# Shaping a helical minibinder against ribonuclease VapC

The target was VapC from Myxococcota, a member of a ribonuclease family known from toxin–antitoxin systems.

Target sequence: MIEFLDSSALVKRYVPEPGSALIRRLCASGEIAVSRVVFAEVAAAVARASREGGLTDDDRDRVLDQLADDVDAFQTIELRRAVVEATRPLVTRHPLRGYDAVQLASAMAIQGRGRSLRFWSADSRLVAAARSEGLRAQIPA

The site considered here was mostly helical, with short stretches of strand and loop, and it mixed charged side chains with small or nonpolar ones. The binder was a 78-residue miniprotein.

Starting binder sequence: MESEISREDLDQAEKRTRKLARAAEEFRSRGGSRRAIRKLARRAEMAVEYLDKFDNSEARRLADDLRRILRALRRLLD

Co-folded model of the target and the binder:
Amino acid sequence: MIEFLDSSALVKRYVPEPGSALIRRLCASGEIAVSRVVFAEVAAAVARASREGGLTDDDRDRVLDQLADDVDAFQTIELRRAVVEATRPLVTRHPLRGYDAVQLASAMAIQGRGRSLRFWSADSRLVAAARSEGLRAQIPA
Amino acid sequence: MESEISREDLDQAEKRTRKLARAAEEFRSRGGSRRAIRKLARRAEMAVEYLDKFDNSEARRLADDLRRILRALRRLLD
Repeated sequence: MIEFLDSSALVKRYVPEPGSALIRRLCASGEIAVSRVVFAEVAAAVARASREGGLTDDDRDRVLDQLADDVDAFQTIELRRAVVEATRPLVTRHPLRGYDAVQLASAMAIQGRGRSLRFWSADSRLVAAARSEGLRAQIPA
Repeated sequence: MESEISREDLDQAEKRTRKLARAAEEFRSRGGSRRAIRKLARRAEMAVEYLDKFDNSEARRLADDLRRILRALRRLLD
């Protein structure tokens, strides 16, 4: 079983919030897959929180260092042409942001290669879209 | 200290530790790419980080086993 984490699920590894214990357990014991774009999205969210006064610069840098180290532990799906082209039908069927559609398309590409997969997102709209596309999908809690 | 670790989580951690140990020994005996070795090392680090949160003797023993595996993998990267 591959555990695919979107940006909102992955952030729970680094920032304590509801679902963090589950996400950290999945990272410790599971086979984790992410889109390449998740690293940019998490980094941007952390940097924004720091600029808005929600994190010290030291906490920001520690989280960004951890995220960079994690690259080697995850199966990362690259933003290739096939993934990008797969977003068009997804955004047509579902009211998704571009990067949400990229992450959903990336998960679908893994399942299309015959791997059993579970999709994780804190965004209930994205979870509903994933289920509509035939993925097993859950909100981390 | 974190909540108590479940029996299921300990069983999964033990299976992961055995898998990592076998893979590390394969790299030690036959070599492997630096990328593959770094991947295993990071996976072991994640498991240690998780297990260290619990006041549990089995979790500590598994974390110590993983630390030995980590040292062996890091030596292969030197």

All structures and binding outcomes below were computed predictions, and none came from an assay. Every mutation was made in the binder. Each mutant was built from, and compared with, the best design up to that point, called the reference.

## The binder's amino terminus and helical surfaces

The starting design could not be placed reliably on VapC, so its residues had no assignable contacts. The mutant p.Glu2Ile/p.Asp9Lys/p.Arg42Ile altered the amino-terminal loop and the first and second helices. It scored below the reference. Its placement was also uncertain, so no interaction could be blamed.

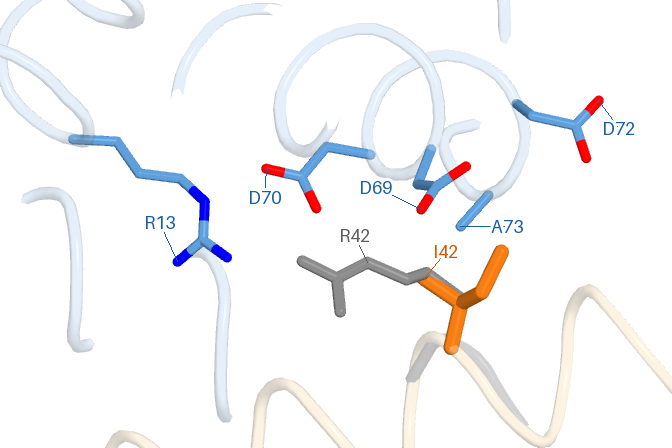
The p.Arg42Ile mutation near target Arg13, Asp69, Asp70 and Ala73, with the old side chain gray, the new one orange and target residues blue. In every panel, a dashed line is a polar contact in that particular model; the text follows the consensus of the predictions, so the two can differ.

On the first helix, p.Lys19Arg exchanged one positive side chain, with no known partner, for another. This was predicted to be deleterious. The binder still lacked a dependable position, leaving the decline unexplained.

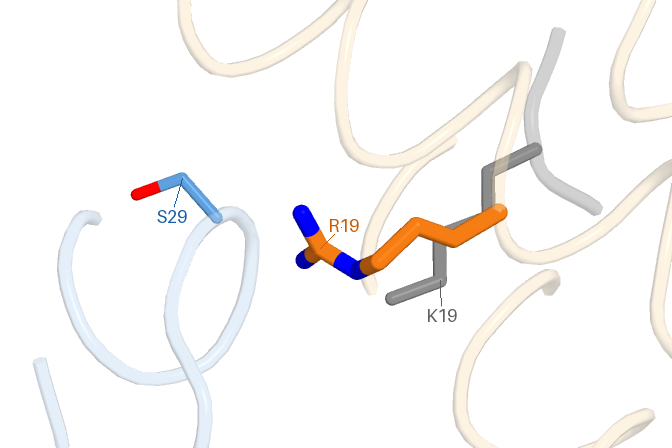
The p.Lys19Arg mutation with target Ser29.

Three charged residues, none with defined contacts, were replaced in p.Glu2Lys/p.Arg42Asn/p.Lys53Leu. The combination was predicted to be neutral, and no convincing complex emerged.

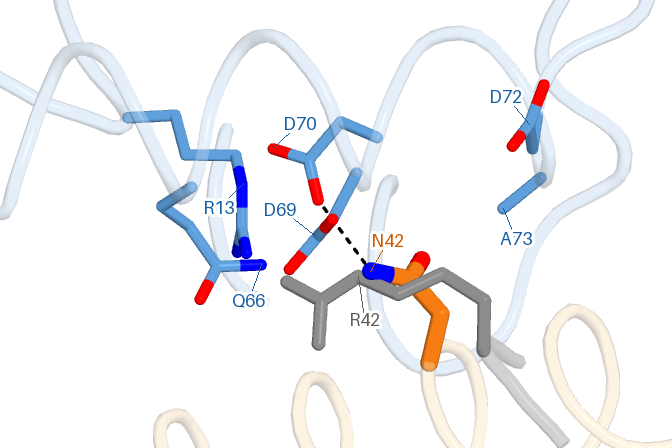
The p.Arg42Asn mutation with target Arg13, Gln66, Asp69, Asp70 and Ala73.

The mutant p.Glu2Gly/p.Arg16Met/p.Arg42Gln removed a charge from the loop and from each of the two helices, again at positions without established partners. It was predicted to be damaging. With neither design docked reliably, contacts offered no reason.

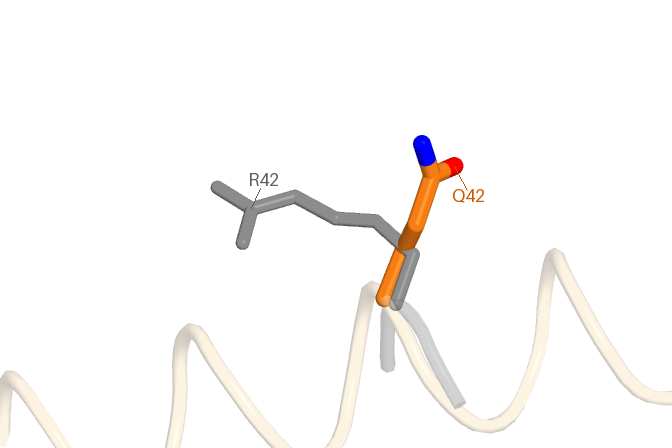
The p.Arg42Gln mutation, with the old binder laid onto the new pose and no target residue close enough to draw.

## Position 13 of the first helix

The single mutation p.Ala13Leu enlarged a small nonpolar side chain that had no defined contact. It was predicted to be highly advantageous and became the reference. The binder now had a credible pose, with its Leu13 against target Ala28 and Ser29. Leucine probably reached a surface that alanine was too short to cover, since small target residues leave room for a larger nonpolar neighbor.

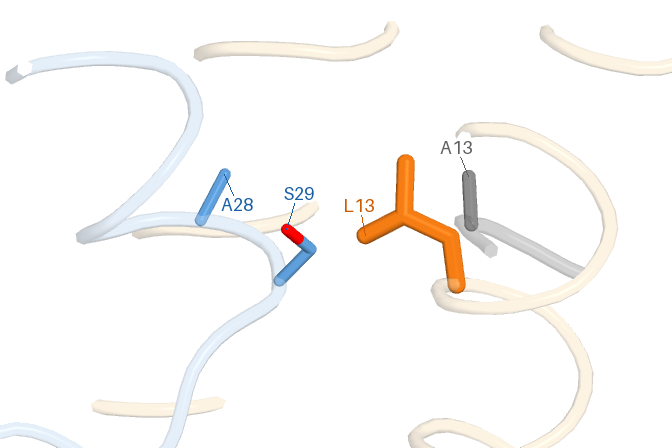
The p.Ala13Leu mutation with target Ala28 and Ser29.

Binder Leu13 was changed again in p.Leu13Ile/p.Lys39Glu/p.Ala47Met. Of the other two binder residues, Lys39 had rested against target Asp72 and Ala73, and Ala47 had grazed target Ala28. The mutant scored below the reference. It docked differently, with Ile13 on target Pro16, Glu39 unfavorably near target Glu52, and Met47 without a lasting contact. Isoleucine's different branching or the charge reversal beside target Asp72 might have disfavored the earlier arrangement, but the effects could not be separated.

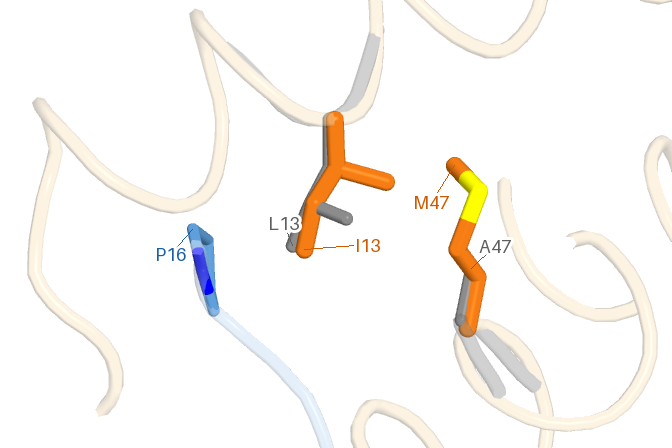
The p.Leu13Ile and p.Ala47Met mutations with target Pro16, the old binder laid onto the new pose.

## The target's backbone and charged side chains

The mutant p.Arg16Gln/p.Arg42Phe/p.Tyr50Phe changed three contacting residues. Binder Arg16 had touched target Ser29 and hydrogen-bonded to the backbone of Ser29 and Gly30. Binder Arg42 had formed a salt bridge with target Asp70 and lain against Asp69 and Ala73, though close to the like-charged Arg13. Binder Tyr50 had covered target Arg24, Arg25 and Ala28.

The result fell far below the reference, and the pose became unreliable. Phenylalanine cannot form a salt bridge and glutamine has less reach than arginine, so lost polar interactions were a plausible cause.

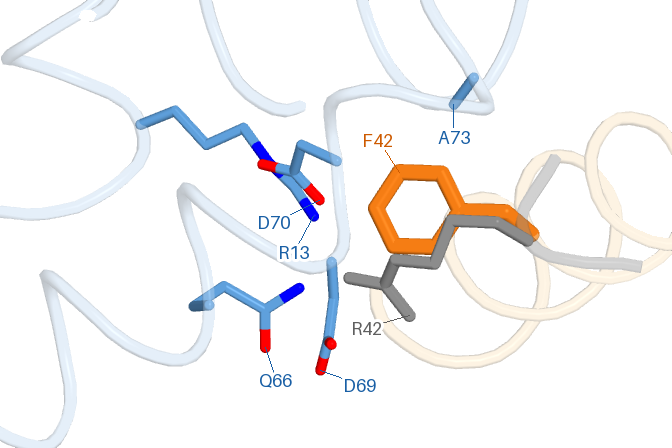
The p.Arg42Phe mutation with target Arg13, Asp69, Asp70 and Ala73.

In p.Lys39Arg/p.Glu49Asp/p.Tyr50Arg, binder Lys39 and Tyr50 were replaced along with Glu49, which had paired with target Arg13. This was predicted to be severely damaging. No trustworthy complex remained. The shorter aspartate may have failed to reach its partner, and Arg50 would have brought positive charge toward target Arg24 and Arg25.

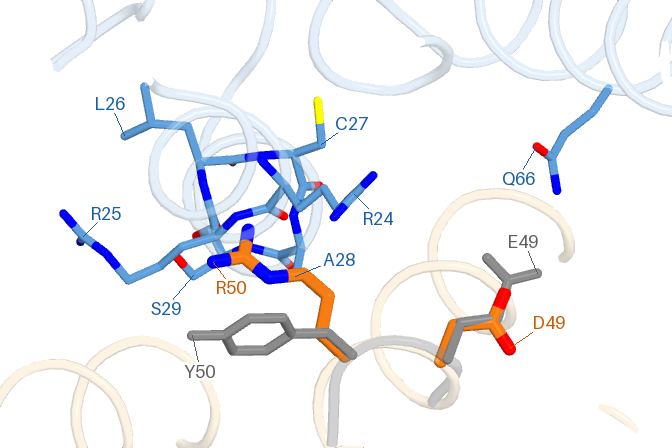
The p.Tyr50Arg and p.Glu49Asp mutations laid onto the earlier pose, with target Arg24, Arg25, Ala28 and Gln66.

The pair p.Arg16His/p.Arg43Leu replaced two arginines that bonded to target backbone. Binder Arg16 had reached Ser29 and Gly30, while binder Arg43 had reached Cys27 and Gly30 and also leaned on Ala73. The prediction was strongly deleterious, with no settled docking position. Arginine is a long hydrogen-bond donor suited to exposed backbone carbonyls, a role that the shorter histidine and nonpolar leucine probably could not fill.

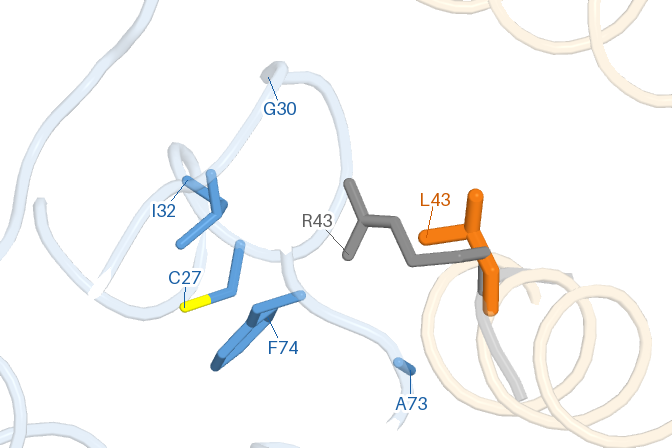
The p.Arg43Leu mutation laid onto the earlier pose, with target Cys27, Gly30, Ala73 and Phe74.

With p.Lys39Val/p.Arg43Leu, the same Arg43 substitution accompanied replacement of the binder lysine beside target Asp72 and Ala73. This mutant also scored far below the reference and could not be placed with confidence. The shared mutation cast suspicion on losing Arg43, although it was never tested alone.

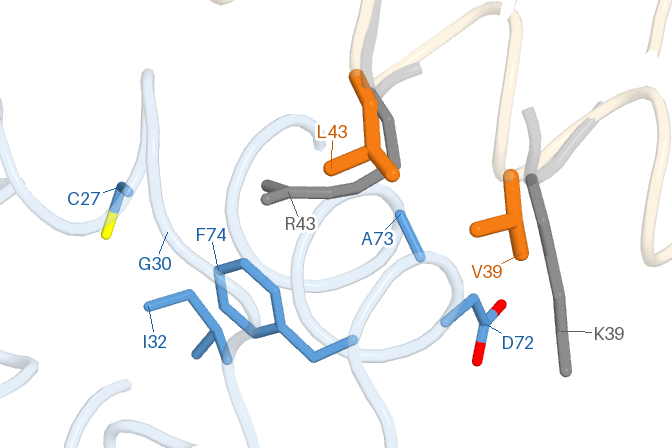
The p.Arg43Leu and p.Lys39Val mutations laid onto the earlier pose, with target Cys27, Gly30, Asp72 and Ala73.

## Position 46 and the surrounding contacts

Before p.Gln12Ala/p.Met46Ile, binder Gln12 had only brushed target Ser29, whereas binder Met46 had packed against target Arg13, Asp70 and Phe74. The pair was predicted to be beneficial and was carried forward. Ala12 stayed marginal, while Ile46 kept target Arg13 and Phe74 and exchanged Asp70 for Cys27. A compact hydrophobe may have fitted this patch better, though alanine's preference for helices could also have helped.

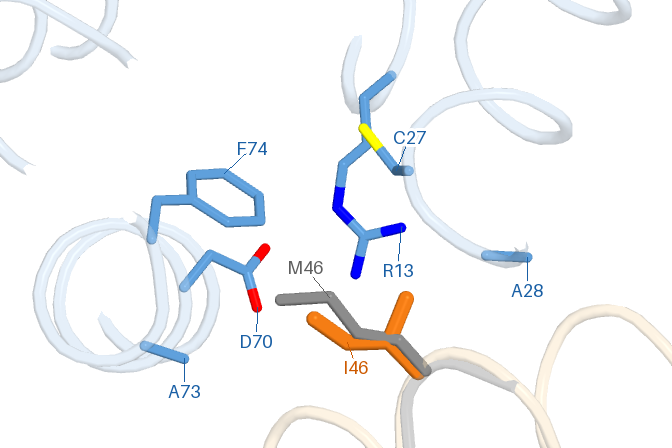
The p.Met46Ile mutation with target Arg13, Cys27, Asp70 and Phe74.

The mutant p.Arg16Phe/p.Ile46Tyr put aromatic rings in place of that isoleucine and of binder Arg16, which had touched target Ser29 and bonded to the Gly30 backbone. It was predicted to be very damaging, and the defined pose disappeared. Phenylalanine could not supply the hydrogen bond, and tyrosine may have crowded the space around target Cys27.

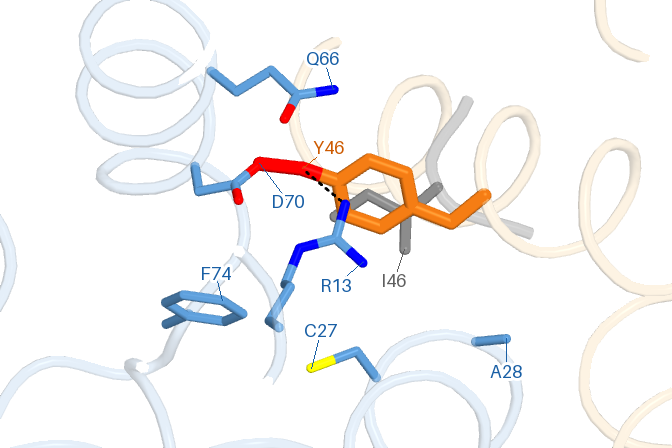
The p.Ile46Tyr mutation with target Arg13, Cys27, Asp70 and Phe74.

In p.Arg16His/p.Arg43Trp, binder Arg16 was changed together with Arg43, which had bonded to the backbone of target Cys27 and Gly30 and lain against Ala73 and Phe74. The score dropped far below the reference. Docking was again uncertain. Both new rings can donate hydrogen bonds, so arginine's flexibility, reach or charge probably mattered as well.

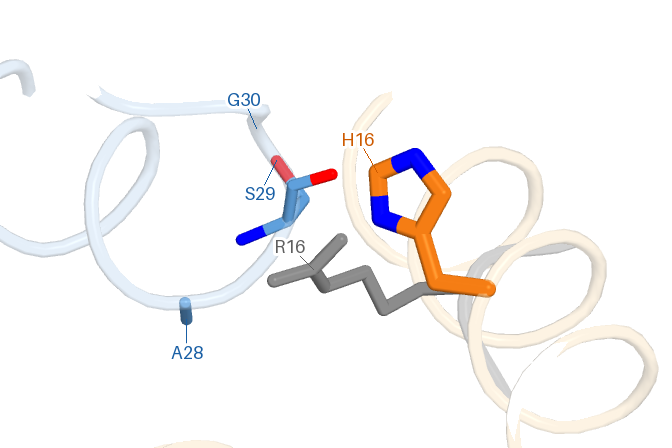
The p.Arg16His mutation laid onto the earlier pose, with target Ala28, Ser29 and Gly30.

## The interface center and periphery

None of the binder residues replaced in p.Lys19Arg/p.Leu40Val/p.Val48Ile had made steady contact with VapC. The combination was predicted to be advantageous and became the reference. Binder Arg19 formed a salt bridge with target Glu31, while Val40 and Ile48 made no lasting contact. Elsewhere, binder Arg43 gained a hydrogen bond to the target Ala73 backbone, binder Glu49 gained one to target Gln66, and binder Ile46 lost target Phe74.

The salt bridge was a plausible contributor, but p.Lys19Arg alone had lowered the score of the starting design. Any benefit therefore seemed to depend on context, such as an established pose or the accompanying mutations.

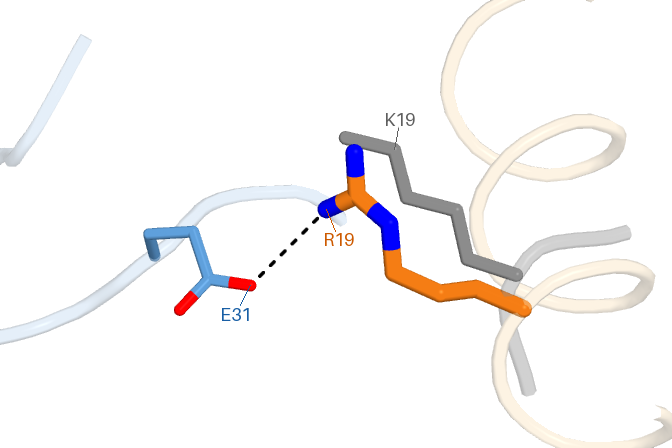
The p.Lys19Arg mutation with target Glu31.

The single mutation p.Ile46Ala trimmed the side chain resting on target Arg13 and Cys27. It was predicted to be strongly deleterious. The binder moved to a different pose, in which Ala46 merely grazed target Pro18. Nonpolar bulk at this position, supplied earlier by methionine and then isoleucine, apparently helped hold the binder in place.

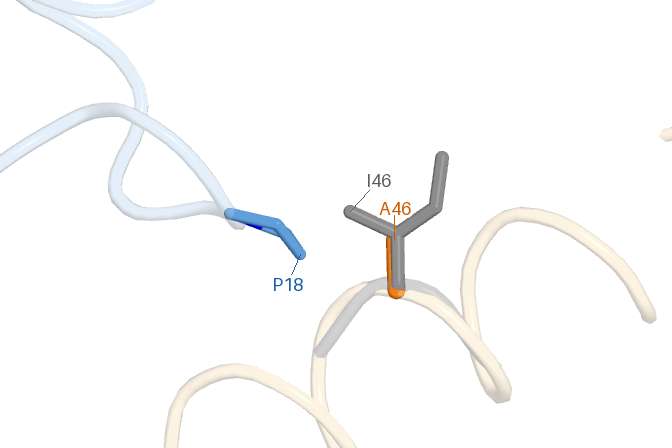
The p.Ile46Ala mutation with target Pro18, the old binder laid onto the new pose.

The pair p.Met1Leu/p.Glu14Arg changed the binder's first residue and reversed a charge on its first helix, both at positions without stable target contacts. It scored far below the reference, and no reliable pose survived. The contacts did not explain this. Altered charge balance within the binder was one possibility.

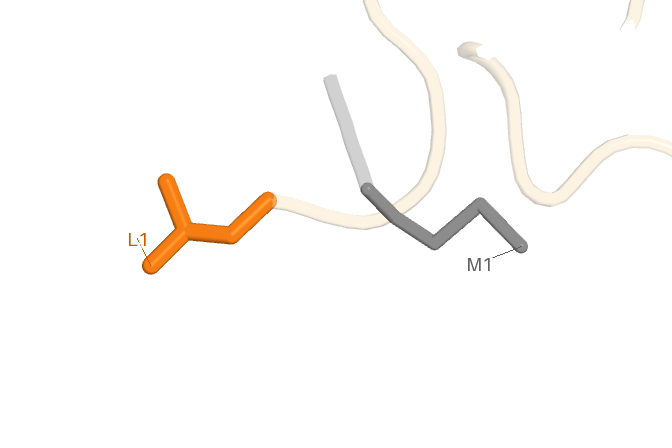
The p.Met1Leu mutation laid onto the earlier pose, with no target residue close enough to draw.

On the second helix, p.Ala36Ser added a hydroxyl to a residue with no persistent target partner. It was predicted to be tolerated, scoring about level with the reference, which was retained. Ser36 likewise stayed out of contact, probably explaining the lack of change, although binder Lys53 now approached the like-charged target Arg24.

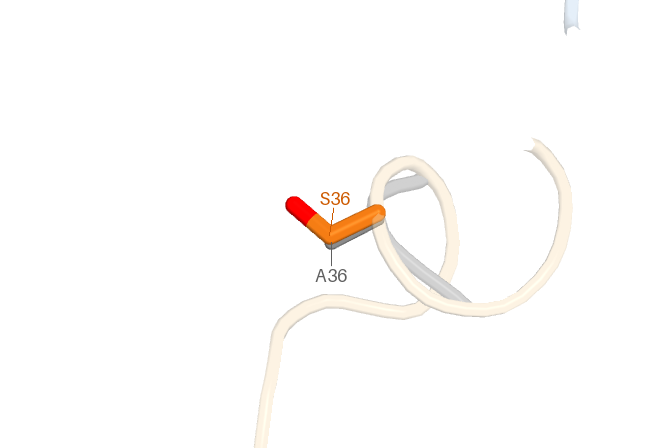
The p.Ala36Ser mutation, with no target residue close enough to draw.

## The interface as a whole

The best design carried p.Gln12Ala/p.Ala13Leu/p.Lys19Arg/p.Leu40Val/p.Met46Ile/p.Val48Ile. It scored far above the start and had a confidently predicted interface.

Final binder sequence: MESEISREDLDALEKRTRRLARAAEEFRSRGGSRRAIRKVARRAEIAIEYLDKFDNSEARRLADDLRRILRALRRLLD

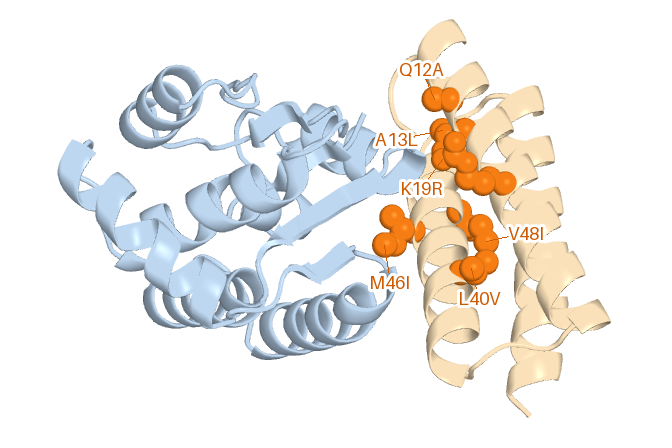
The final complex, with the target pale blue, the binder pale orange and side chains differing from the start as orange spheres.

The predictions favored two nonpolar anchors on the binder: leucine at 13 against target Ala28 and Ser29, and a medium-sized hydrophobe such as isoleucine at 46 against target Arg13 and Cys27. Single mutations supported both positions, and alanine scored far lower at either. Binder Tyr50 extended the packing over target Arg24, Arg25 and Ala28.

Around these anchors, the models favored long polar side chains. Binder Arg16 bonded to the backbone of target Ala28 and Gly30, and binder Arg43 to that of Ala73. Salt bridges joined binder Asp9 to target Arg25, binder Arg19 to target Glu31, binder Arg42 to target Asp70, and binder Glu49 to target Arg13. Binder Lys39 lay against target Asp72 and Ala73. Evidence for these roles came from modelled contacts and combined mutations, so it was less direct.

The predictions argued against shrinking either anchor and, more tentatively, against replacing binder Arg16 or Arg43, placing a large ring at 46, shortening Glu49, or putting an acid at 39 or a positive charge at 50. They also favored caution outside the contact surface, where a pair of mutations was enough to lose the modelled pose.